# Fitting a Nanobody to a Bacterial EthD Domain

A lone arginine stood out in this binding site, a positive charge on a strand beside a helical surface rich in aspartate and glutamate. It belonged to the target, a bacterial EthD domain-containing protein, and the binder was a nanobody. Nothing here was measured: the structures and the outcomes were all computed predictions.

Target sequence: MHIAILVRRLREGMGYEDFVKAWYPDKGFGFASGRGPIVATSVADPREIVTVALFELKPGEEMDAAMERIAEQEAVRHDRIEQVIESTSLRGLYEANEEFDFASDESVAAGRPDYVERS

Starting nanobody: EVQLVESGGGLVQPGGSLRLSCAASGRTISTYDVGWFRQAPGQEREFVALIRFSGGRTDYSDSAKGRFTISRDNAKNTVYLQMNSLKPEDTGVYFCAARSWINDQFVYWGQGTQVTVSS

Backbone model:
Amino acid sequence: MHIAILVRRLREGMGYEDFVKAWYPDKGFGFASGRGPIVATSVADPREIVTVALFELKPGEEMDAAMERIAEQEAVRHDRIEQVIESTSLRGLYEANEEFDFASDESVAAGRPDYVERS
Amino acid sequence: EVQLVESGGGLVQPGGSLRLSCAASGRTISTYDVGWFRQAPGQEREFVALIRFSGGRTDYSDSAKGRFTISRDNAKNTVYLQMNSLKPEDTGVYFCAARSWINDQFVYWGQGTQVTVSS
């Protein structure tokens, strides 16, 4: 499972809907599975937008090959996005290791890894 | 997976010009952002110029603006740095580097080419 995170700043006068119109892809990316992307606006700054996507590559496909496969459609989409944003402050690709649940005492206790001591 | 080899460095007098080349192999460079960096002895590596994978977009350091031009030729799988009006302060080892269009970190680096500006 991989995570793509981008943090962008909208140009003055642009809003959430302007971003989504530019950012929405014409077609899917051909991943084996995925969650999101989630699009979020900063609680402190309405011009800051975060996108977070989780995805799995198809069996046997390497990341560089996958990024090359979708690059042409992404070039068109990124050119549209550039019209509504003034900067990108984070653009990262991460390998997901583990997902935890800290919502309750029960989920913390049930999900505690063996290498983490109880207190 | 991407190998980068710089060439075109040398000794030049102040006010002179050089054209650096960054030849890529292993994968097409057309889907990568490519940058030039330089390092003088005893100093940290510094950003010089960037060309993005799409839209013809480029960025330059303050010291490079107006004097240096980055360009790409995807058919030759090569990126160039045209350096004009060279100054002794431009002396250093010049590296090209590439990053995936989805990642801000440069992960592929050449070995560098020496540029010396001296009378």

Residues are numbered sequentially along each chain, not by an antibody scheme. At the start, the nanobody's first binding loop, CDR1, lay around target Glu68, and CDR2 lay near target Ala75 and Asp79. CDR3 spanned the helices and the strand carrying the target's arginine, Arg91. Each variant was made from, and compared with, the best design up to that point, called the working design.

## 1. Ile102Val

When Ile102Val was introduced into the starting design, predicted binding declined. In CDR3, Ile102 had rested against target Met67 and Leu93. Valine is one carbon smaller and may have covered that hydrophobic patch less well in this version of the loop, but the variant could not be placed reliably. Isoleucine stayed.

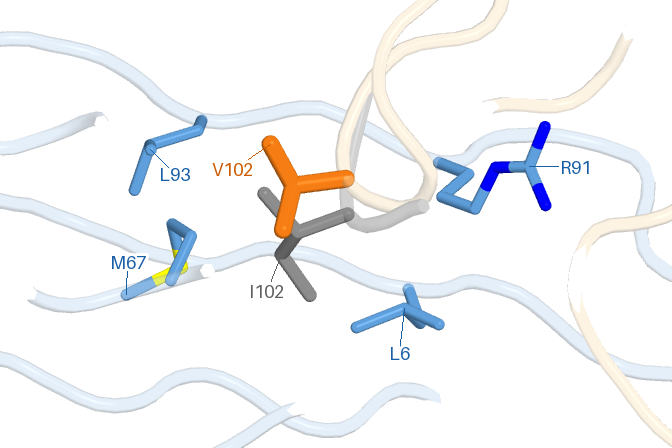
Ile102Val is shown with the old side chain in gray, the new one in orange, and target residues, including Met67 and Leu93, in blue. The close-ups each come from a single predicted structure, whose polar contacts are dashed; the text follows the consensus of the predictions, so the two can differ.

## 2. Phe53Arg

As I read the prediction, Phe53Arg was a large loss for binding. The ring of Phe53, in CDR2, had lain against target Ala75 and His78, and no dependable binding arrangement emerged with arginine. Despite the acidic residues nearby, a flexible, charged chain was probably a poor substitute for a flat, nonpolar ring. The swap was dropped.

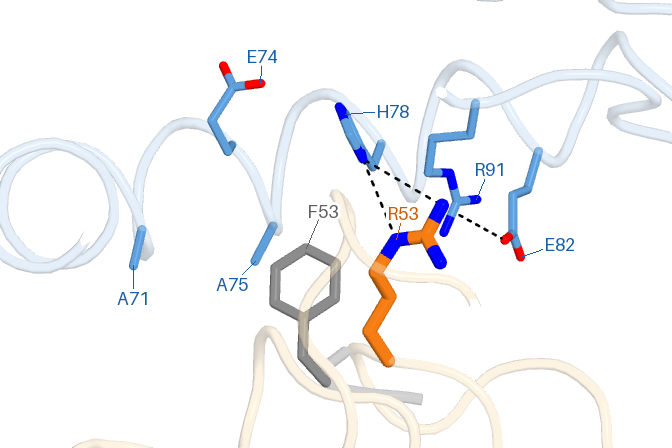
Phe53Arg is shown with target Glu74, Ala75, His78 and their neighbors.

## 3. Ser54Gln

Following Ser54Gln, the nanobody was expected to bind less tightly. At this CDR2 position, glutamine preserved serine's contact with target Ala75 and its hydrogen bond to target Asp79. Elsewhere, binder Thr28 gained a hydrogen bond to target Glu68, while binder Arg57 lost contact with target Glu82. That trade did not clearly explain the decline, and serine was kept.

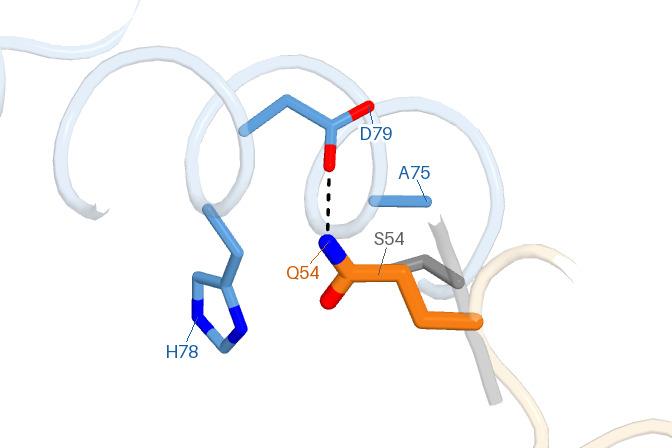
Ser54Gln is shown beside target Ala75, His78 and Asp79.

## 4. Arg27Tyr

When Arg27Tyr was introduced, modelled binding declined. Arg27, in CDR1, had leaned on target Asp64 and Ala65 and formed a salt bridge with target Glu68. Tyrosine found no lasting contact, which suggested that this acidic patch suited a long, positive side chain better than a neutral ring. Arginine remained.

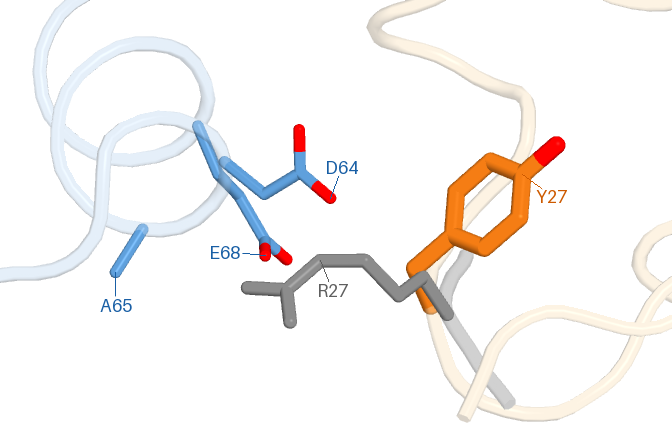
Arg27Tyr is shown with target Asp64, Ala65 and Glu68.

## 5. Phe53Ile, Arg57Tyr and Asn103Gln

To my eye, Phe53Ile, Arg57Tyr and Asn103Gln together were a large loss for predicted binding. They removed the binder's ring from target Ala75 and His78, along with the CDR2 arginine that had paired with target Asp79 and touched target Glu82. Asn103, in CDR3, had only grazed the target strand. The complex could not be modelled with confidence, no single swap could be blamed, and none was kept.

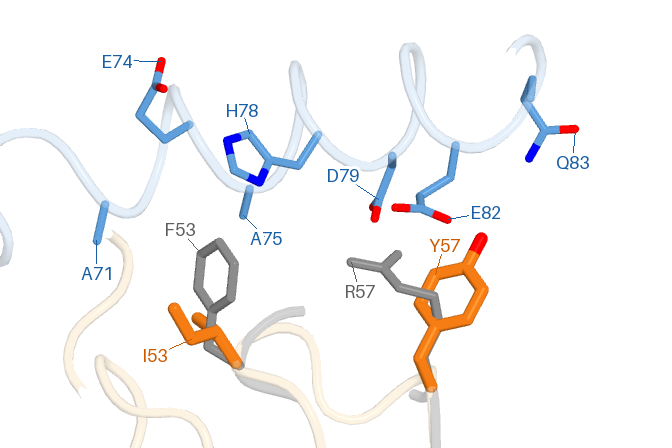
Arg57Tyr and Phe53Ile are shown near target Ala75, His78, Asp79 and Glu82, with the variant laid onto the earlier design's pose.

## 6. Arg57Leu, Asn103Thr and Tyr108Asp

Following Arg57Leu, Asn103Thr and Tyr108Asp, the nanobody was predicted to bind far less tightly. Leucine could not replace the salt bridge to target Asp79. Tyr108, in CDR3, had hydrogen-bonded to target Asp64, which an aspartate might instead repel, while binder Asn103 had little contact to lose. These remained inferences because the variant's placement was uncertain. The working design stood.

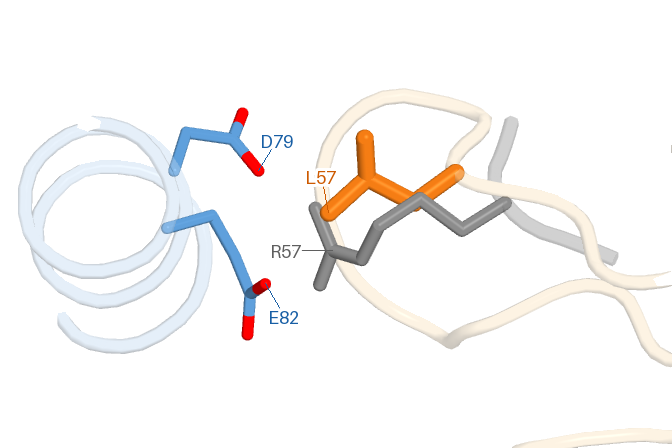
Arg57Leu is shown with target Asp79 and Glu82.

## 7. Trp101Asn

When Trp101Asn entered the working design, computed binding fell sharply. Trp101, in CDR3, had nestled among target Met67, Ile70, Glu74 and His78. It had also hydrogen-bonded to the backbone of target Met67 and, through its own backbone, to target Arg91. Small, polar asparagine probably could not fill the space of the broad indole ring. It gave no convincing complex and was discarded.

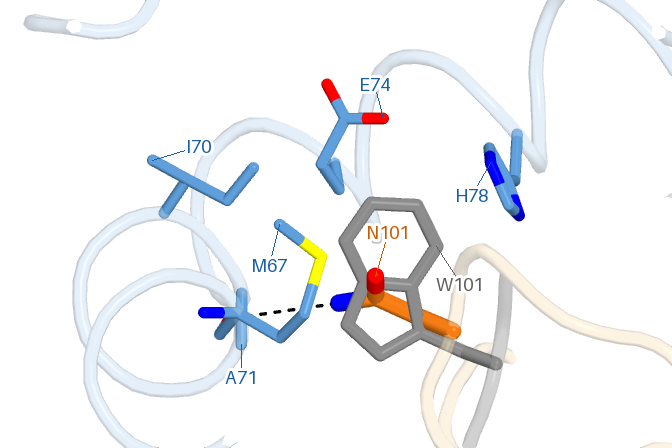
Trp101Asn is shown among target Met67, Ile70, Ala71, Glu74 and His78.

## 8. Phe53Tyr, Ser100Pro and Asn103Thr

As I saw it, the combination of Phe53Tyr, Ser100Pro and Asn103Thr was a loss for modelled binding. Binder Tyr53 still touched target Ala75 and hydrogen-bonded to its backbone, but it left target His78, and binder Ser54 slipped off that same alanine. In CDR3, Pro100 brushed target Asp64 where serine had brushed target Met67, and Thr103 gained a hydrogen bond to the backbone of target Arg91. The new bonds may not have repaid the lost packing, though proline could also have constrained the loop. All three swaps were dropped.

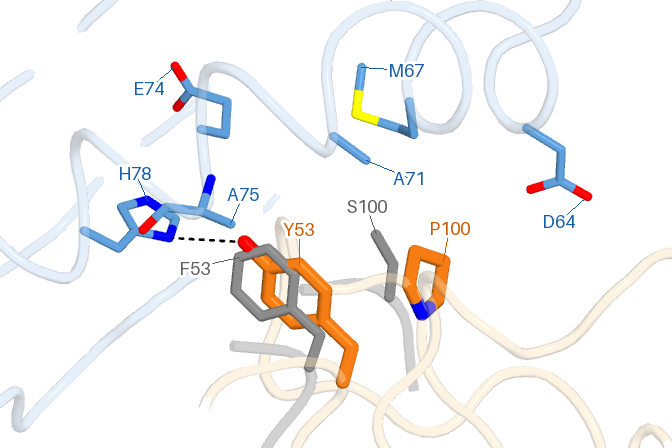
Phe53Tyr and Ser100Pro are shown with target residues including Asp64, Met67, Ala75 and His78.

## 9. Ser100Tyr

Following Ser100Tyr, the nanobody was predicted to bind more tightly. Where serine had scarcely reached target Met67, tyrosine lay against target Met63, Asp64, Met67 and Leu93 and hydrogen-bonded to the aspartate. A ring tipped with a hydroxyl plausibly suited this hydrophobic patch with an acidic edge.

Other binder residues adjusted. Trp101 gained contact with target Ala71 but lost its hydrogen bonds to target Met67 and Arg91. Ile102 left target Met67 and formed a backbone-to-backbone hydrogen bond with target Gly92, while the backbone of framework Glu1 bonded to target Asp64. This variant became the working design.

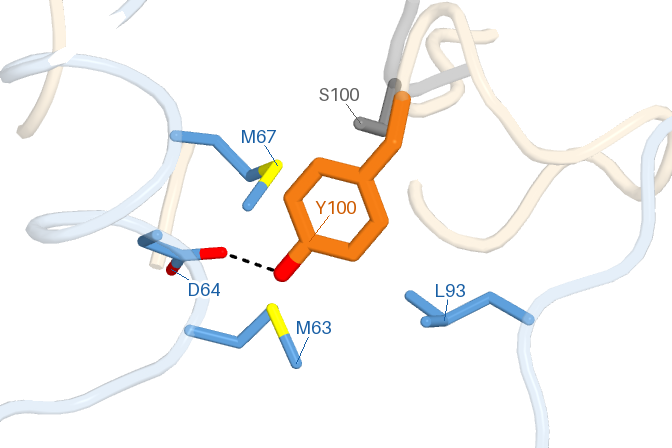
Ser100Tyr is shown with target Met63, Asp64, Met67 and Leu93.

## 10. Thr28His, Arg99Lys and Ile102Trp

When Thr28His, Arg99Lys and Ile102Trp were introduced, predicted binding dropped steeply. Thr28, in CDR1, had touched target Glu68. Arg99, in CDR3, had sat near the like charge of target Arg91, and lysine kept that charge. Tryptophan may have been too bulky where binder Ile102 had met target Gly92 and Leu93, but there was no trustworthy structure to confirm it. The set was rejected.

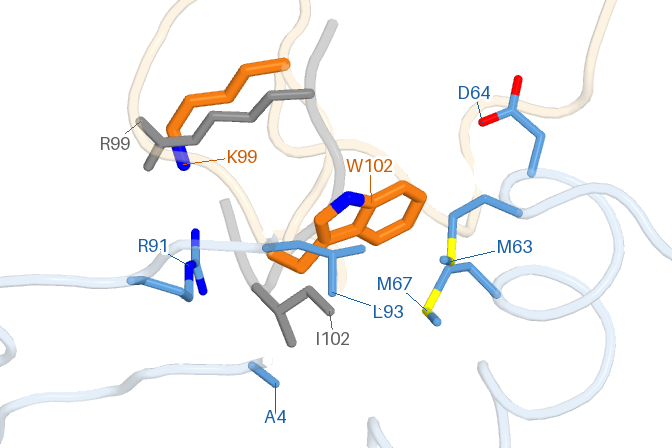
Ile102Trp and Arg99Lys are shown with target residues including Met63, Met67, Arg91 and Leu93.

## 11. Trp101Asp, Asp104Trp and Tyr108Lys

In my reading, Trp101Asp, Asp104Trp and Tyr108Lys amounted to a heavy loss for computed binding. The first swap replaced the binder's large ring with a negative charge near target Glu74. The second removed the CDR3 aspartate that had held target Arg91 through a salt bridge, packing and backbone hydrogen bonds. The third removed the hydroxyl partner of target Asp64. Any of these could have hurt, and the variant's position was unresolved. Nothing was carried forward.

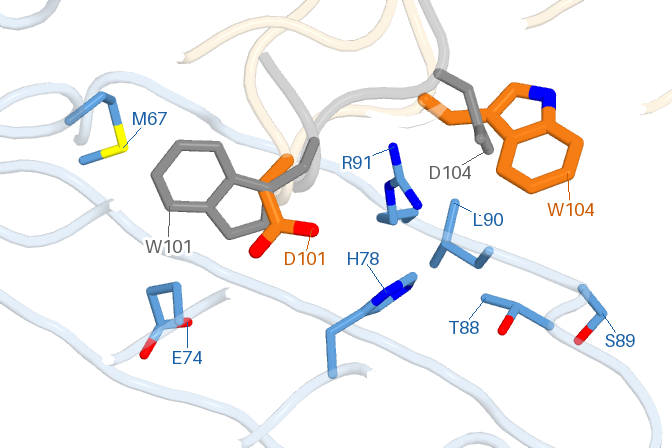
Trp101Asp and Asp104Trp are shown with target residues including Met67, Glu74, His78 and Arg91.

## 12. Ile102Phe, Asn103Leu and Asp104Asn

Following Ile102Phe, Asn103Leu and Asp104Asn, binding was expected to be much weaker. Binder Phe102 reached target Met63 and Met67 as well as Leu93, but lost the backbone bond to target Gly92. Binder Leu103 kept contact with target Leu93 and added Gly92. Binder Asn104 still paired backbones with target Arg91 but gave up the salt bridge and another hydrogen bond. Binder Tyr100 and Trp101 also lost touch with target Leu93 and Ala71, respectively. Extra hydrophobic bulk apparently could not replace the polar fit along the strand, and the variant was set aside.

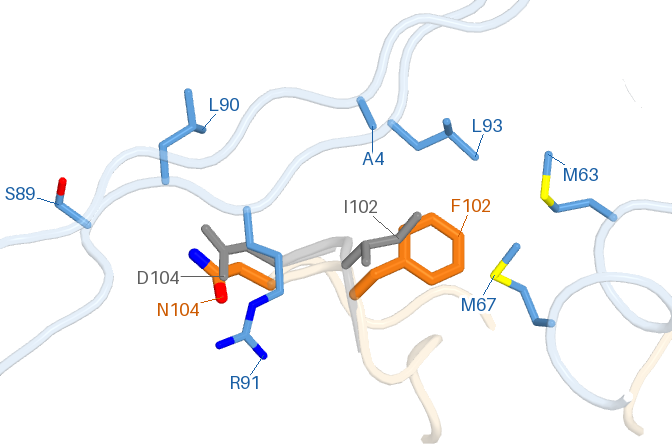
Ile102Phe and Asp104Asn are shown with target residues including Met63, Met67, Arg91 and Leu93.

## 13. Asn103Glu

When Asn103Glu was introduced, modelled binding declined. Asparagine had rested on target Leu93, whereas glutamate hydrogen-bonded to its backbone, and binder Thr28 gained a hydrogen bond to target Glu68. Lost packing, or the cost of drawing a charge out of water, may have outweighed those bonds. Asparagine stayed.

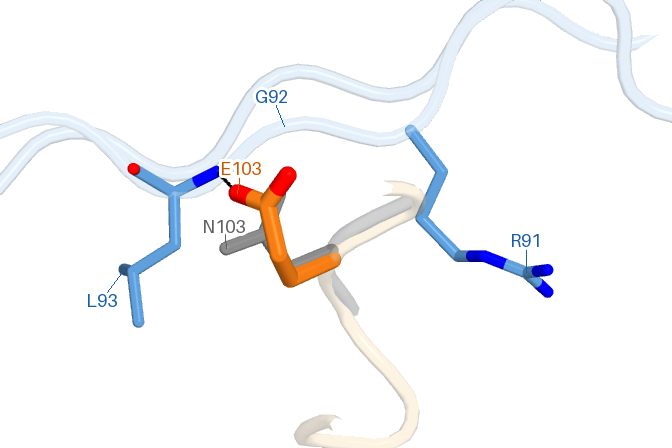
Asn103Glu is shown beside target Arg91, Gly92 and Leu93.

## 14. Gly55Arg, Tyr100His and Asp104Pro

I took Gly55Arg, Tyr100His and Asp104Pro together as a large loss for predicted binding. In CDR2, Arg55 pressed against target Asp79, which glycine had only skimmed. Binder His100 kept the hydrogen bond to target Asp64 but no longer reached target Met63 or Leu93. Binder Pro104, lacking both a charge and a backbone NH, retained only packing against target Arg91.

Among other shifts, binder Trp101 left target Ile70, met target Leu6 and regained its backbone bond to target Arg91. The losses at binder positions 100 and 104 seemed the likeliest causes, though neither was isolated. The working design was unchanged.

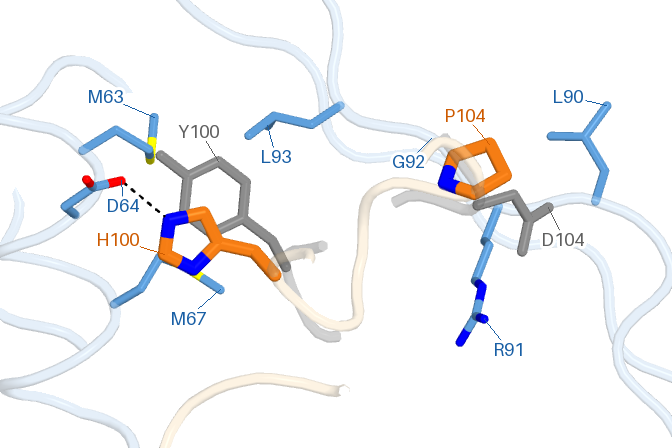
Tyr100His and Asp104Pro are shown with target residues including Met63, Asp64, Arg91 and Leu93.

## 15. Thr28Val, Ile29Leu and Ile102Val

Following Thr28Val, Ile29Leu and Ile102Val, the nanobody was predicted to bind more tightly. In CDR1, Val28 touched target Glu68 more lightly than threonine had, and position 29 had no stable target contact before or after. Binder Val102 preserved the backbone bond to target Gly92 and the contact with target Leu93. These contacts did not explain the gain.

Ile102Val alone had fared worse in the starting design. Perhaps binder Tyr100, now covering target Met67, made isoleucine's extra carbon dispensable, or perhaps the CDR1 swaps offset its cost. All three swaps entered the working design.

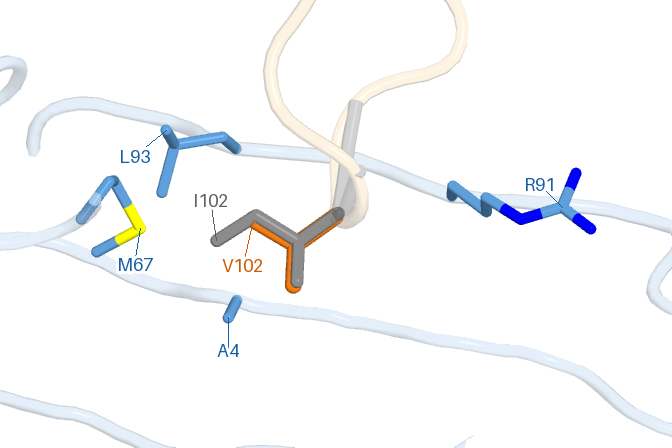
Ile102Val is shown with target Ala4, Met67, Arg91 and Leu93.

## 16. Arg57Trp

When Arg57Trp was introduced, computed binding declined. The salt bridge to target Asp79 and the contact with target Glu82 disappeared, and tryptophan found no steady partner. Binder Arg52 formed a salt bridge with that glutamate, apparently without making up the difference. This acidic stretch seemed to favor a positive charge at binder position 57, and arginine was retained.

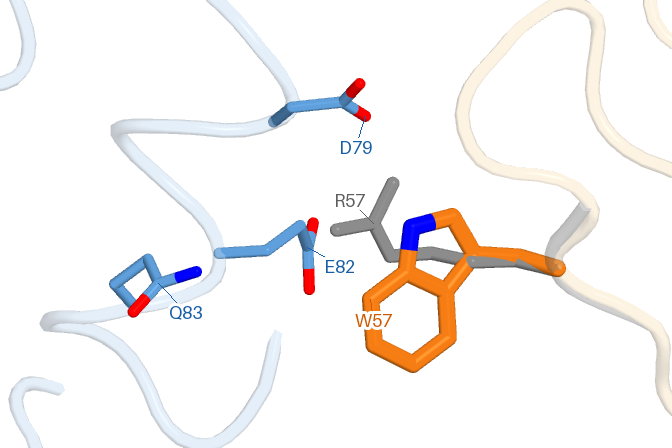
Arg57Trp is shown with target Asp79, Glu82 and Gln83.

## 17. Phe53Leu, Ser54Pro and Trp101Leu

The way I saw it, Phe53Leu, Ser54Pro and Trp101Leu added up to a large loss for modelled binding. Both binder rings had lain against target Glu74 and His78, with the tryptophan also hydrogen-bonding to the glutamate, and binder Ser54 had bonded to target Asp79. Leucines offer less surface than those rings, and proline has no hydroxyl. With no reliable complex, these possible causes could not be separated, and the swaps were dropped.

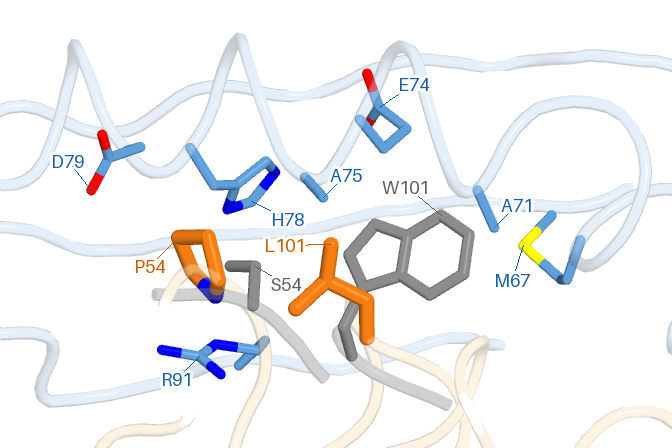
Trp101Leu and Ser54Pro are shown with target residues including Met67, Glu74, His78 and Asp79.

## The final design and what the target favored

The best design was variant 15, carrying Thr28Val, Ile29Leu, Ser100Tyr and Ile102Val. It was predicted to bind far better than the start, although confidence in its interface was only moderate.

Final nanobody: EVQLVESGGGLVQPGGSLRLSCAASGRVLSTYDVGWFRQAPGQEREFVALIRFSGGRTDYSDSAKGRFTISRDNAKNTVYLQMNSLKPEDTGVYFCAARYWVNDQFVYWGQGTQVTVSS

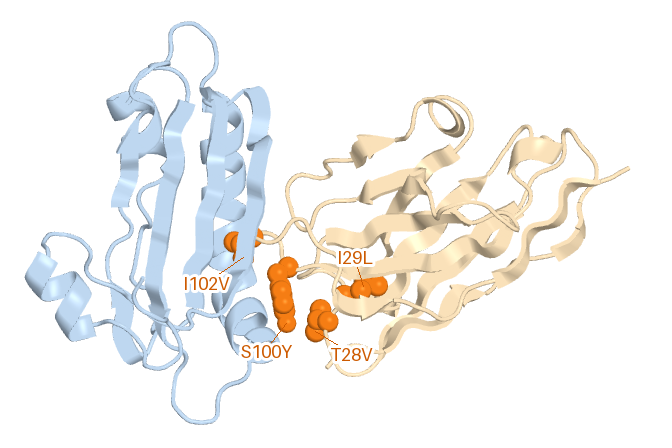
The whole final complex is shown with the target in pale blue, the binder in pale orange, and side chains that differ from the start as orange spheres.

The predictions favored an aromatic core on the binder: Tyr100 over target Met63, Asp64, Met67 and Leu93, Trp101 along the target helix from Met67 to His78, and Phe53 against target Ala75 and His78. Around it they favored complementary charges, with binder Arg27 facing target Glu68, binder Arg57 facing target Asp79, and binder Asp104 facing target Arg91. Binder Ser54 and Tyr108 supplied hydrogen bonds to target Asp79 and Asp64, respectively. The case for binder Asp104 and Tyr108 was less direct, since neither was changed alone.

Along the target strand, the better-predicted designs had a modest branched side chain at binder position 102, with its backbone paired to target Gly92, and a neutral asparagine beside it. The predictions argued against shrinking or charging the aromatic core, removing the salt bridges, or combining swaps that added bulk along the strand. They also gave no reason to trade established packing for an extra hydrogen bond.